# Side Chains at the Interface: A Nanobody Against a Gliding Motility Protein

Our target was a bacterial gliding motility protein: MKYTLAHEQLNGIEEVLQKDLMELGVHCVVLIDMAGNIIADLDNGEMGHDVYTLAALAAGNFGAISAMAKIIGEDEFSLLFHKGKRENIHFSKVMNDFLLVTIFGKETSLGFLRLKVAESIGKMEKILGP

Our starting binder was this 123-residue nanobody: EVQLLESGGGEVQPGGSLRLSCAASGFTFSDYRMSWYRQAPGKQREWVSVIYVHGATKYAESVKGRFTISRDNAKNTLYLQMSSLRAEDTAVYYCAKRNRYGEISAREEANYWGQGTLVTVKP

Let's look at the site, numbering each chain sequentially rather than by an antibody scheme. A target helix presented His7, Leu10, Asn11, Glu14, Glu15 and Gln18. Nearby strands and loops mixed the acidic Asp33 and Asp41 with the hydrophobic Leu5, Ile38, Ile39 and Leu42, and the target's Tyr52 lay on another helical stretch. The nanobody met this surface with all three CDR loops and its framework residue Trp47.

Every structure and outcome here was predicted by a structural model, so take the effects as plausible but untested by experiment.

## Round 1: Y52W

Y52W, in CDR2, came out level with the starting design in the prediction. The binder's Tyr52 had rested against target Leu42, and tryptophan did the same, while binder Arg100 gained contact with target His7. Either aromatic ring could apparently cover that leucine. The start remained the running best.

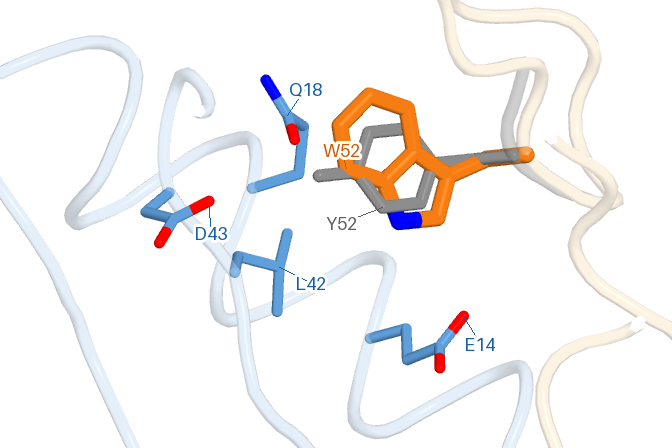
Y52W, with the old side chain gray, the new one orange, and target Glu14, Gln18, Leu42 and Asp43 blue. In every panel, a dashed line is a polar contact in that particular model; the text goes by what most predictions agree on, which may be fewer bonds.

## Round 2: Y101N

In CDR3, Y101N brought a large predicted loss. Consider what the tyrosine had been doing: it lay among target Leu5, Leu10, Asn37, Ile38 and Ile39 and hydrogen-bonded to Asp33. The asparagine variant could not be placed reliably, but such a short, polar side chain presumably suited those hydrophobic neighbors poorly.

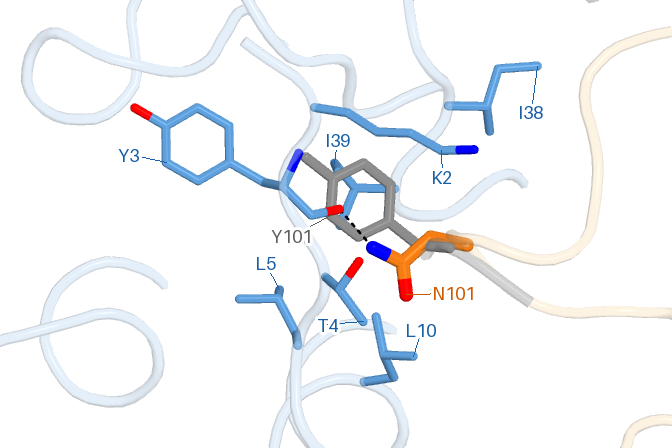
Y101N beside target Leu5, Leu10, Ile38 and Ile39.

## Round 3: Y101I

At the same position, Y101I came out far behind. Its placement was uncertain too. Isoleucine is hydrophobic, but it offered neither a flat ring nor a hydroxyl for target Asp33, which suggested that a greasy side chain alone was insufficient.

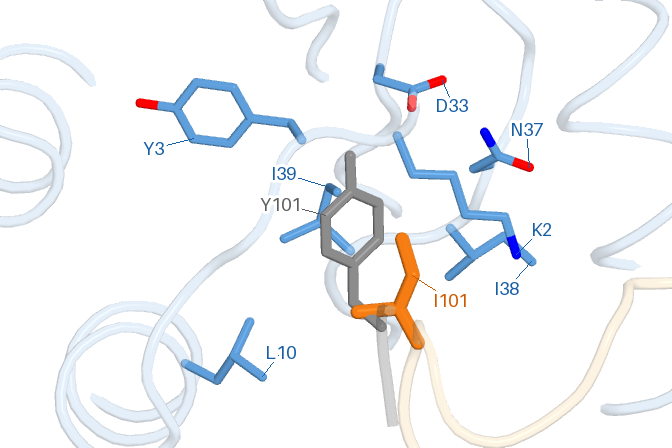
Y101I with target Asp33, Asn37, Ile38 and Ile39.

## Round 4: Y101G

And Y101G? That was another large predicted loss, with no trustworthy binding arrangement. Glycine removed the side chain that had reached the target's leucines and isoleucines, and may have loosened CDR3 as well. The running best kept Tyr101.

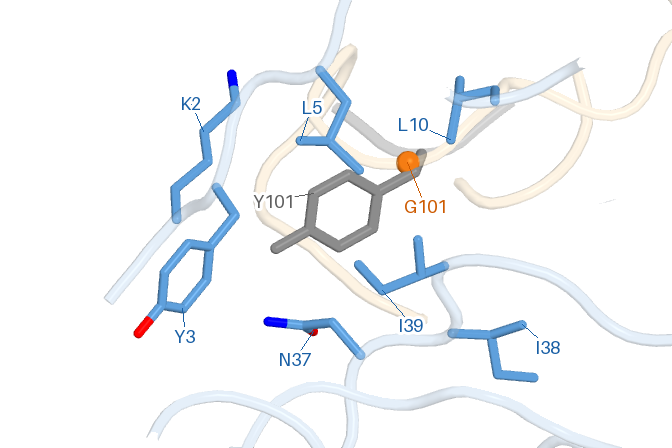
Y101G near target Tyr3, Leu5, Leu10 and Ile39.

## Round 5: V53A

V53A, in CDR2, came out ahead in the prediction and became the running best. Valine had pressed against target Asn11, whereas alanine only grazed it. Binder His54 gained contact with target Glu14 and binder Arg100 with target His7, although binder Asp31 lost its hydrogen bond to that histidine. Trimming a branched, nonpolar group beside a polar residue may have let the neighbors settle against the helix.

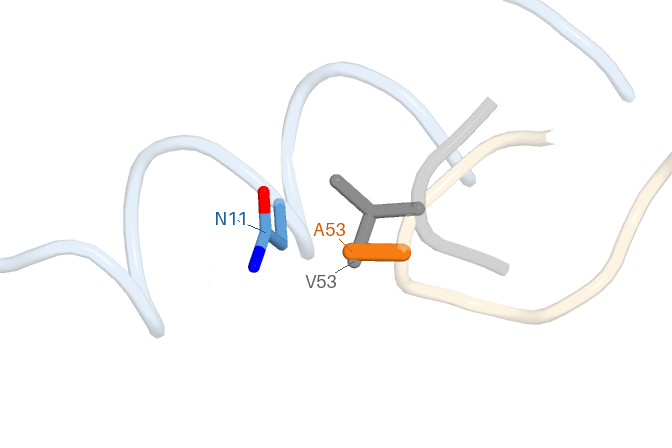
V53A opposite target Asn11.

## Round 6: H54Y+G102S

The pair H54Y+G102S gave a predicted loss and was set aside. In CDR2, His54 had leaned on target Glu14 and Glu15; in CDR3, Gly102 had just brushed target Lys2. Serine might have restricted a backbone shape available to glycine, but without a dependable structure or separate variants, neither replacement could be blamed.

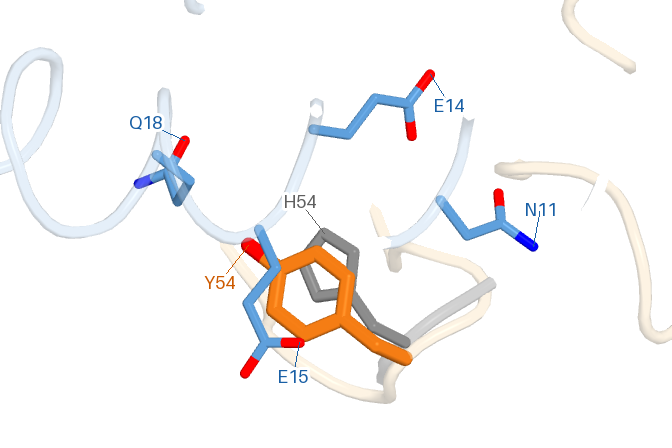
H54Y alongside target Asn11, Glu14, Glu15 and Gln18.

## Round 7: Y101F+R107W

With Y101F+R107W, both in CDR3, the design fell behind the running best, and its position on the target was unresolved. Phenylalanine kept the ring but lacked the hydroxyl for target Asp33, while tryptophan removed a positive charge close to target Lys2. Losing the hydrogen bond may have outweighed any relief from repulsion, though the bulky tryptophan could also have hurt.

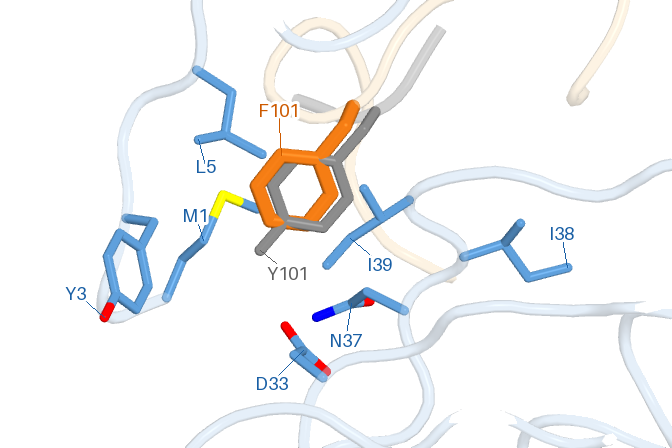
Y101F among target Tyr3, Leu5, Asp33 and Ile38.

## Round 8: A110L

Further along CDR3, A110L left the prediction essentially unchanged. Alanine had scarcely reached target Tyr52, and leucine lay against both that ring and target Gly48. Notice that more contact did not mean a better design. Ala110 stayed in the running best.

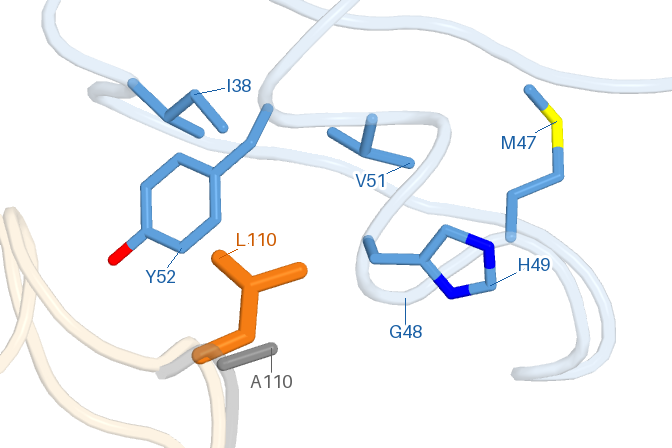
A110L with target Gly48, His49, Val51 and Tyr52.

## Round 9: K58R

The CDR2 replacement K58R produced neither a predicted gain nor a loss. Lysine had hydrogen-bonded to target Gln18; arginine rested on Gln18 and bonded to target Asn44 instead. With the charge preserved, this looked like an even trade of polar partners, and lysine was retained.

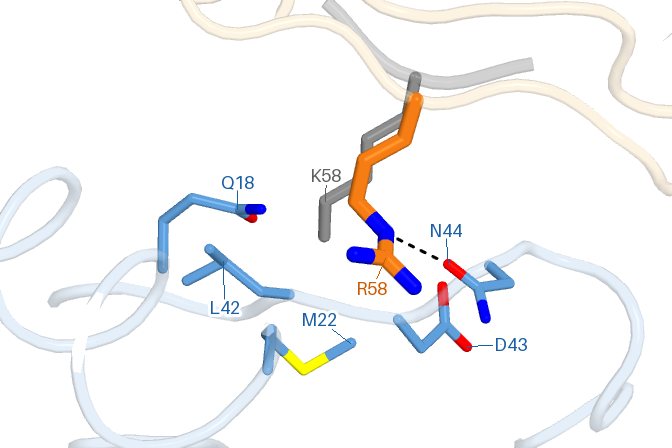
K58R near target Gln18, Asp43 and Asn44.

## Round 10: R33E

R33E, in CDR1, came out far behind in the prediction. Arginine had formed a salt bridge with target Asp41 and a hydrogen bond to its backbone. No reliable complex emerged with glutamate, but the likely explanation was that it could supply neither interaction and brought negative charge toward an acidic patch.

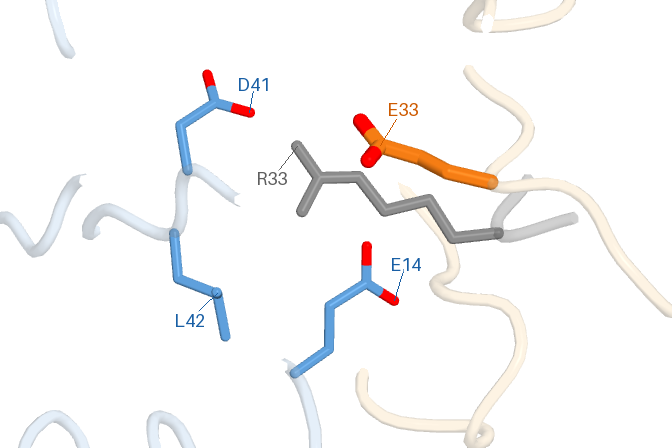
R33E facing target Glu14, Asp41 and Leu42.

## Round 11: H54F+E109F

H54F+E109F delivered a large predicted gain, and both replacements joined V53A in the running best. In CDR2, Phe54 kept histidine's contacts with target Glu14 and Glu15 and extended to Gln18, plausibly lying along the carbon portions of those side chains.

In CDR3, Glu109 had made a backbone hydrogen bond to target Tyr52, which Phe109 only skimmed. Binder Tyr101 also lost contact with target Leu10. Broader coverage of the helix may have helped, as may shedding a negative charge near an acidic target, but we could not divide the credit.

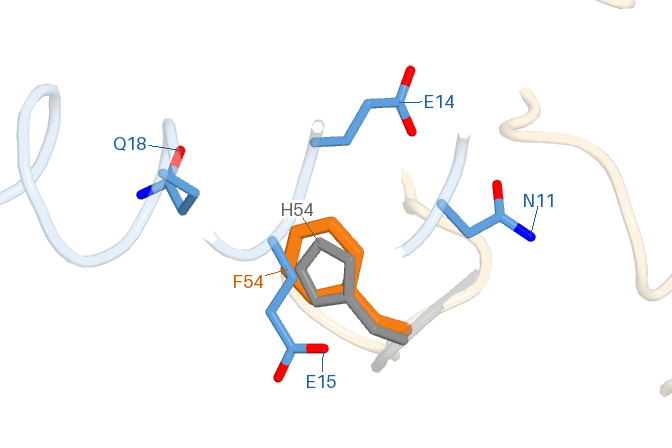
H54F against target Asn11, Glu14, Glu15 and Gln18.

## Round 12: D31T+A110F

Next, D31T+A110F came out behind the running best. In CDR1, Thr31 kept aspartate's contacts with target His7 and Asn11 and added a hydrogen bond to His7. Phe110 retained alanine's contact with target Tyr52, added a backbone hydrogen bond to it and reached target Val51.

So where was the cost? Binder Arg100 lost its hold on target His7 and its salt bridge to Glu14. That may have outweighed the local additions, and either replacement could have caused it.

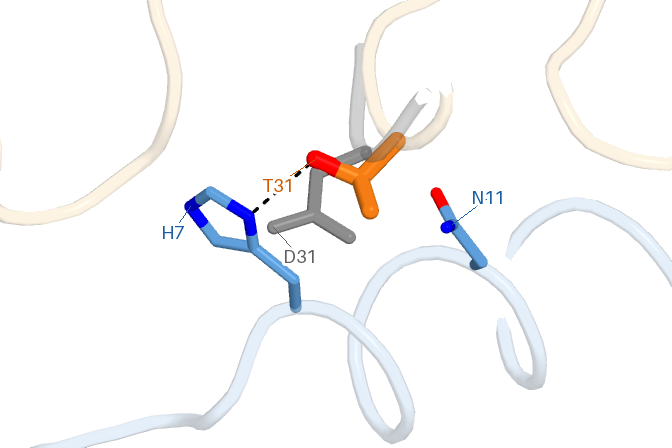
D31T beside target His7 and Asn11.

## Round 13: R33W+K58G

For R33W+K58G, the predicted loss was large. Binder Arg33 had formed salt bridges with target Glu14 and Asp41, and binder Lys58 had hydrogen-bonded to target Gln18 and the backbone of Asp43. The variant had no convincing placement. Stripping positive charge from this acidic site was a probable cause, although each replacement's share remained unknown.

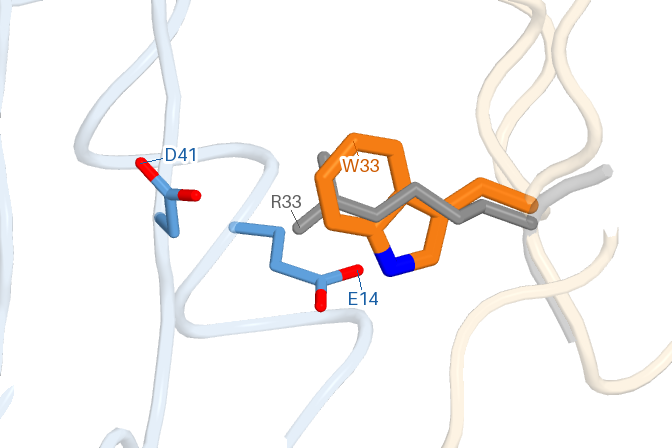
R33W with target Glu14 and Asp41.

## Round 14: R100D

Back in CDR3, R100D finished behind in the prediction. Arginine had hydrogen-bonded to target His7 and Asn11, lain against Leu10 and paired with Glu14. Aspartate managed only a backbone-to-backbone hydrogen bond with His7, probably being too short and oppositely charged for that role. The nanobody shifted, and binder Arg33 lost its bond to the backbone of target Asp41. New contacts, including binder Arg98 against target Leu10, evidently did not compensate.

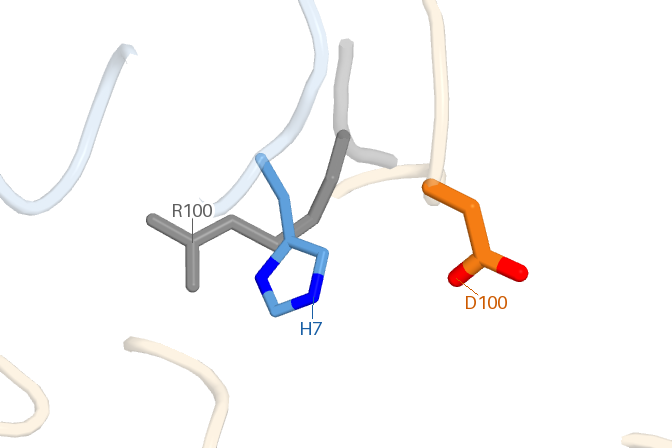
R100D near target His7, with the old binder laid onto the new pose.

## Round 15: R100P

R100P put the design far behind the running best. Proline gave up arginine's polar interactions and made only glancing contact with target Leu5 and Leu10. The nanobody moved again: its Arg98 picked up a salt bridge to target Glu14, while its Tyr101 lost a hydrogen bond to the backbone of target Tyr3. Proline's rigid ring and missing backbone NH may explain why the loss was larger than with aspartate.

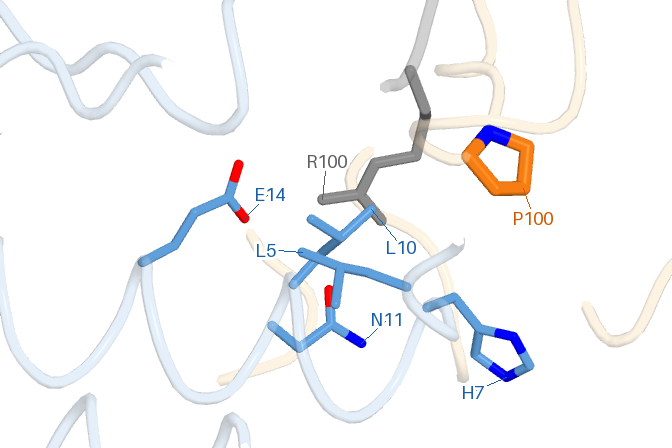
R100P with target Leu5, His7, Leu10, Asn11 and Glu14.

## Round 16: D31R

D31R, in CDR1, registered a predicted loss and was dropped. Like aspartate, arginine rested on target His7 and bonded through its backbone to target Asn11, so the local contacts did not explain the result. The cost may have been indirect, since binder Tyr101 lost both its packing and its hydrogen bond with target Tyr3.

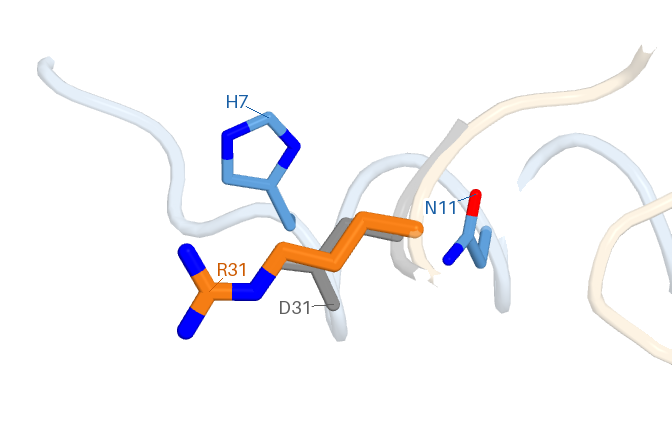
D31R next to target His7 and Asn11.

## Round 17: D31L+G102Q

The combination D31L+G102Q came out behind, leaving the running best unchanged. Leu31 preserved aspartate's contacts, and Gln102 hydrogen-bonded to the backbone of target Leu5, where glycine had merely grazed target Lys2. But look at binder Tyr101: it regained target Leu10 while losing Tyr3, Leu5 and its hydrogen bond to Asp33. That disturbance was a plausible cause, whichever replacement produced it.

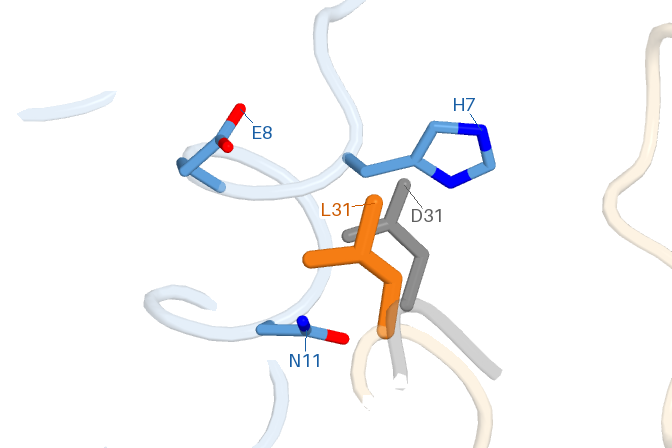
D31L alongside target His7, Glu8 and Asn11.

## Round 18: A110V

A110V, in CDR3, came out far ahead in the prediction and was carried forward. Alanine had touched target Tyr52, yet valine made no consistent contact with the target. Binder Glu108 now lay against that tyrosine, and the binder's own Tyr52 lost contact with target Glu14. Valine branches closer to the backbone than leucine and may have favored a useful loop shape, but the contacts alone did not account for so large a gain.

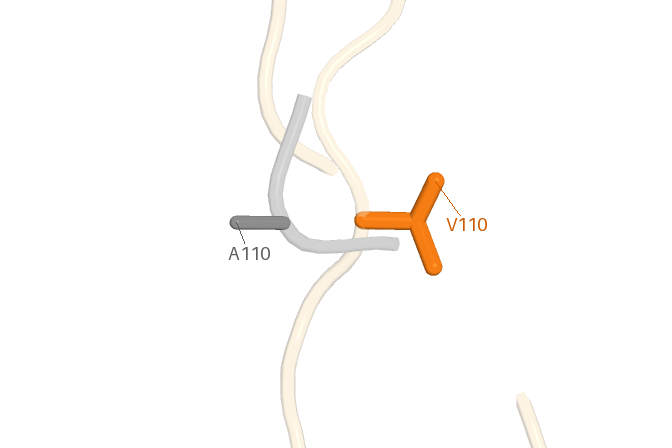
A110V, with the old binder laid onto the new pose and no target residue close enough to draw.

## The overall best design

The best variant carried V53A+H54F+E109F+A110V and came out far ahead of the start, with a confidently predicted interface. Its Glu108 hydrogen-bonded to target His49, and its Phe109 rested against target Ile38 and Tyr52.

Here is its sequence: EVQLLESGGGEVQPGGSLRLSCAASGFTFSDYRMSWYRQAPGKQREWVSVIYAFGATKYAESVKGRFTISRDNAKNTLYLQMSSLRAEDTAVYYCAKRNRYGEISAREFVNYWGQGTLVTVKP

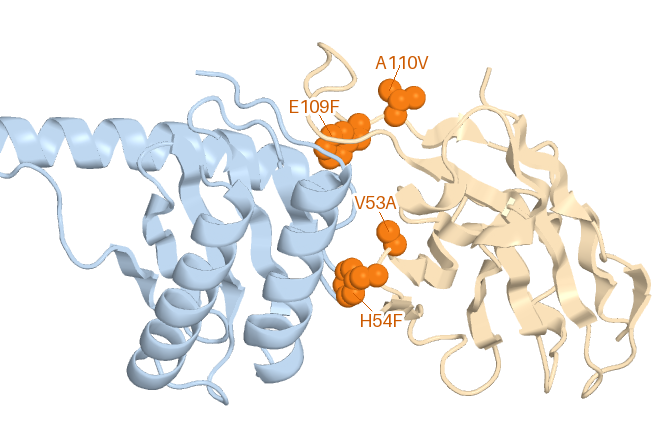
The whole final complex, with the target pale blue, the binder pale orange and the side chains that differ from the start as orange spheres.

## What this target wants from a binder

So what did the predictions favor? First, they favored tyrosine at binder position 101, with a ring for the target's hydrophobic patch and a hydroxyl for its Asp33. They also favored arginine at binder positions 33 and 100, the former for target Asp41 and Glu14, the latter for target His7, Asn11 and Glu14. Binder Arg98 paired with target Asp41 too, but was never replaced.

Around those anchors, the preferred binder had a small alanine at 53, valine at 110, and phenylalanines at 54 and 109, which were tested only together. Position 52 accepted tyrosine or tryptophan, and 58 lysine or arginine. No variant replacing Asp31 or Gly102 came out ahead, though most carried another replacement.

The predictions argued against acidic residues at 33 or 100, proline at 100, and removing the ring at 101. They also cautioned against judging a replacement by its own contacts: variants that added hydrogen bonds locally still fell behind when the binder's Arg100 or Tyr101 lost established partners.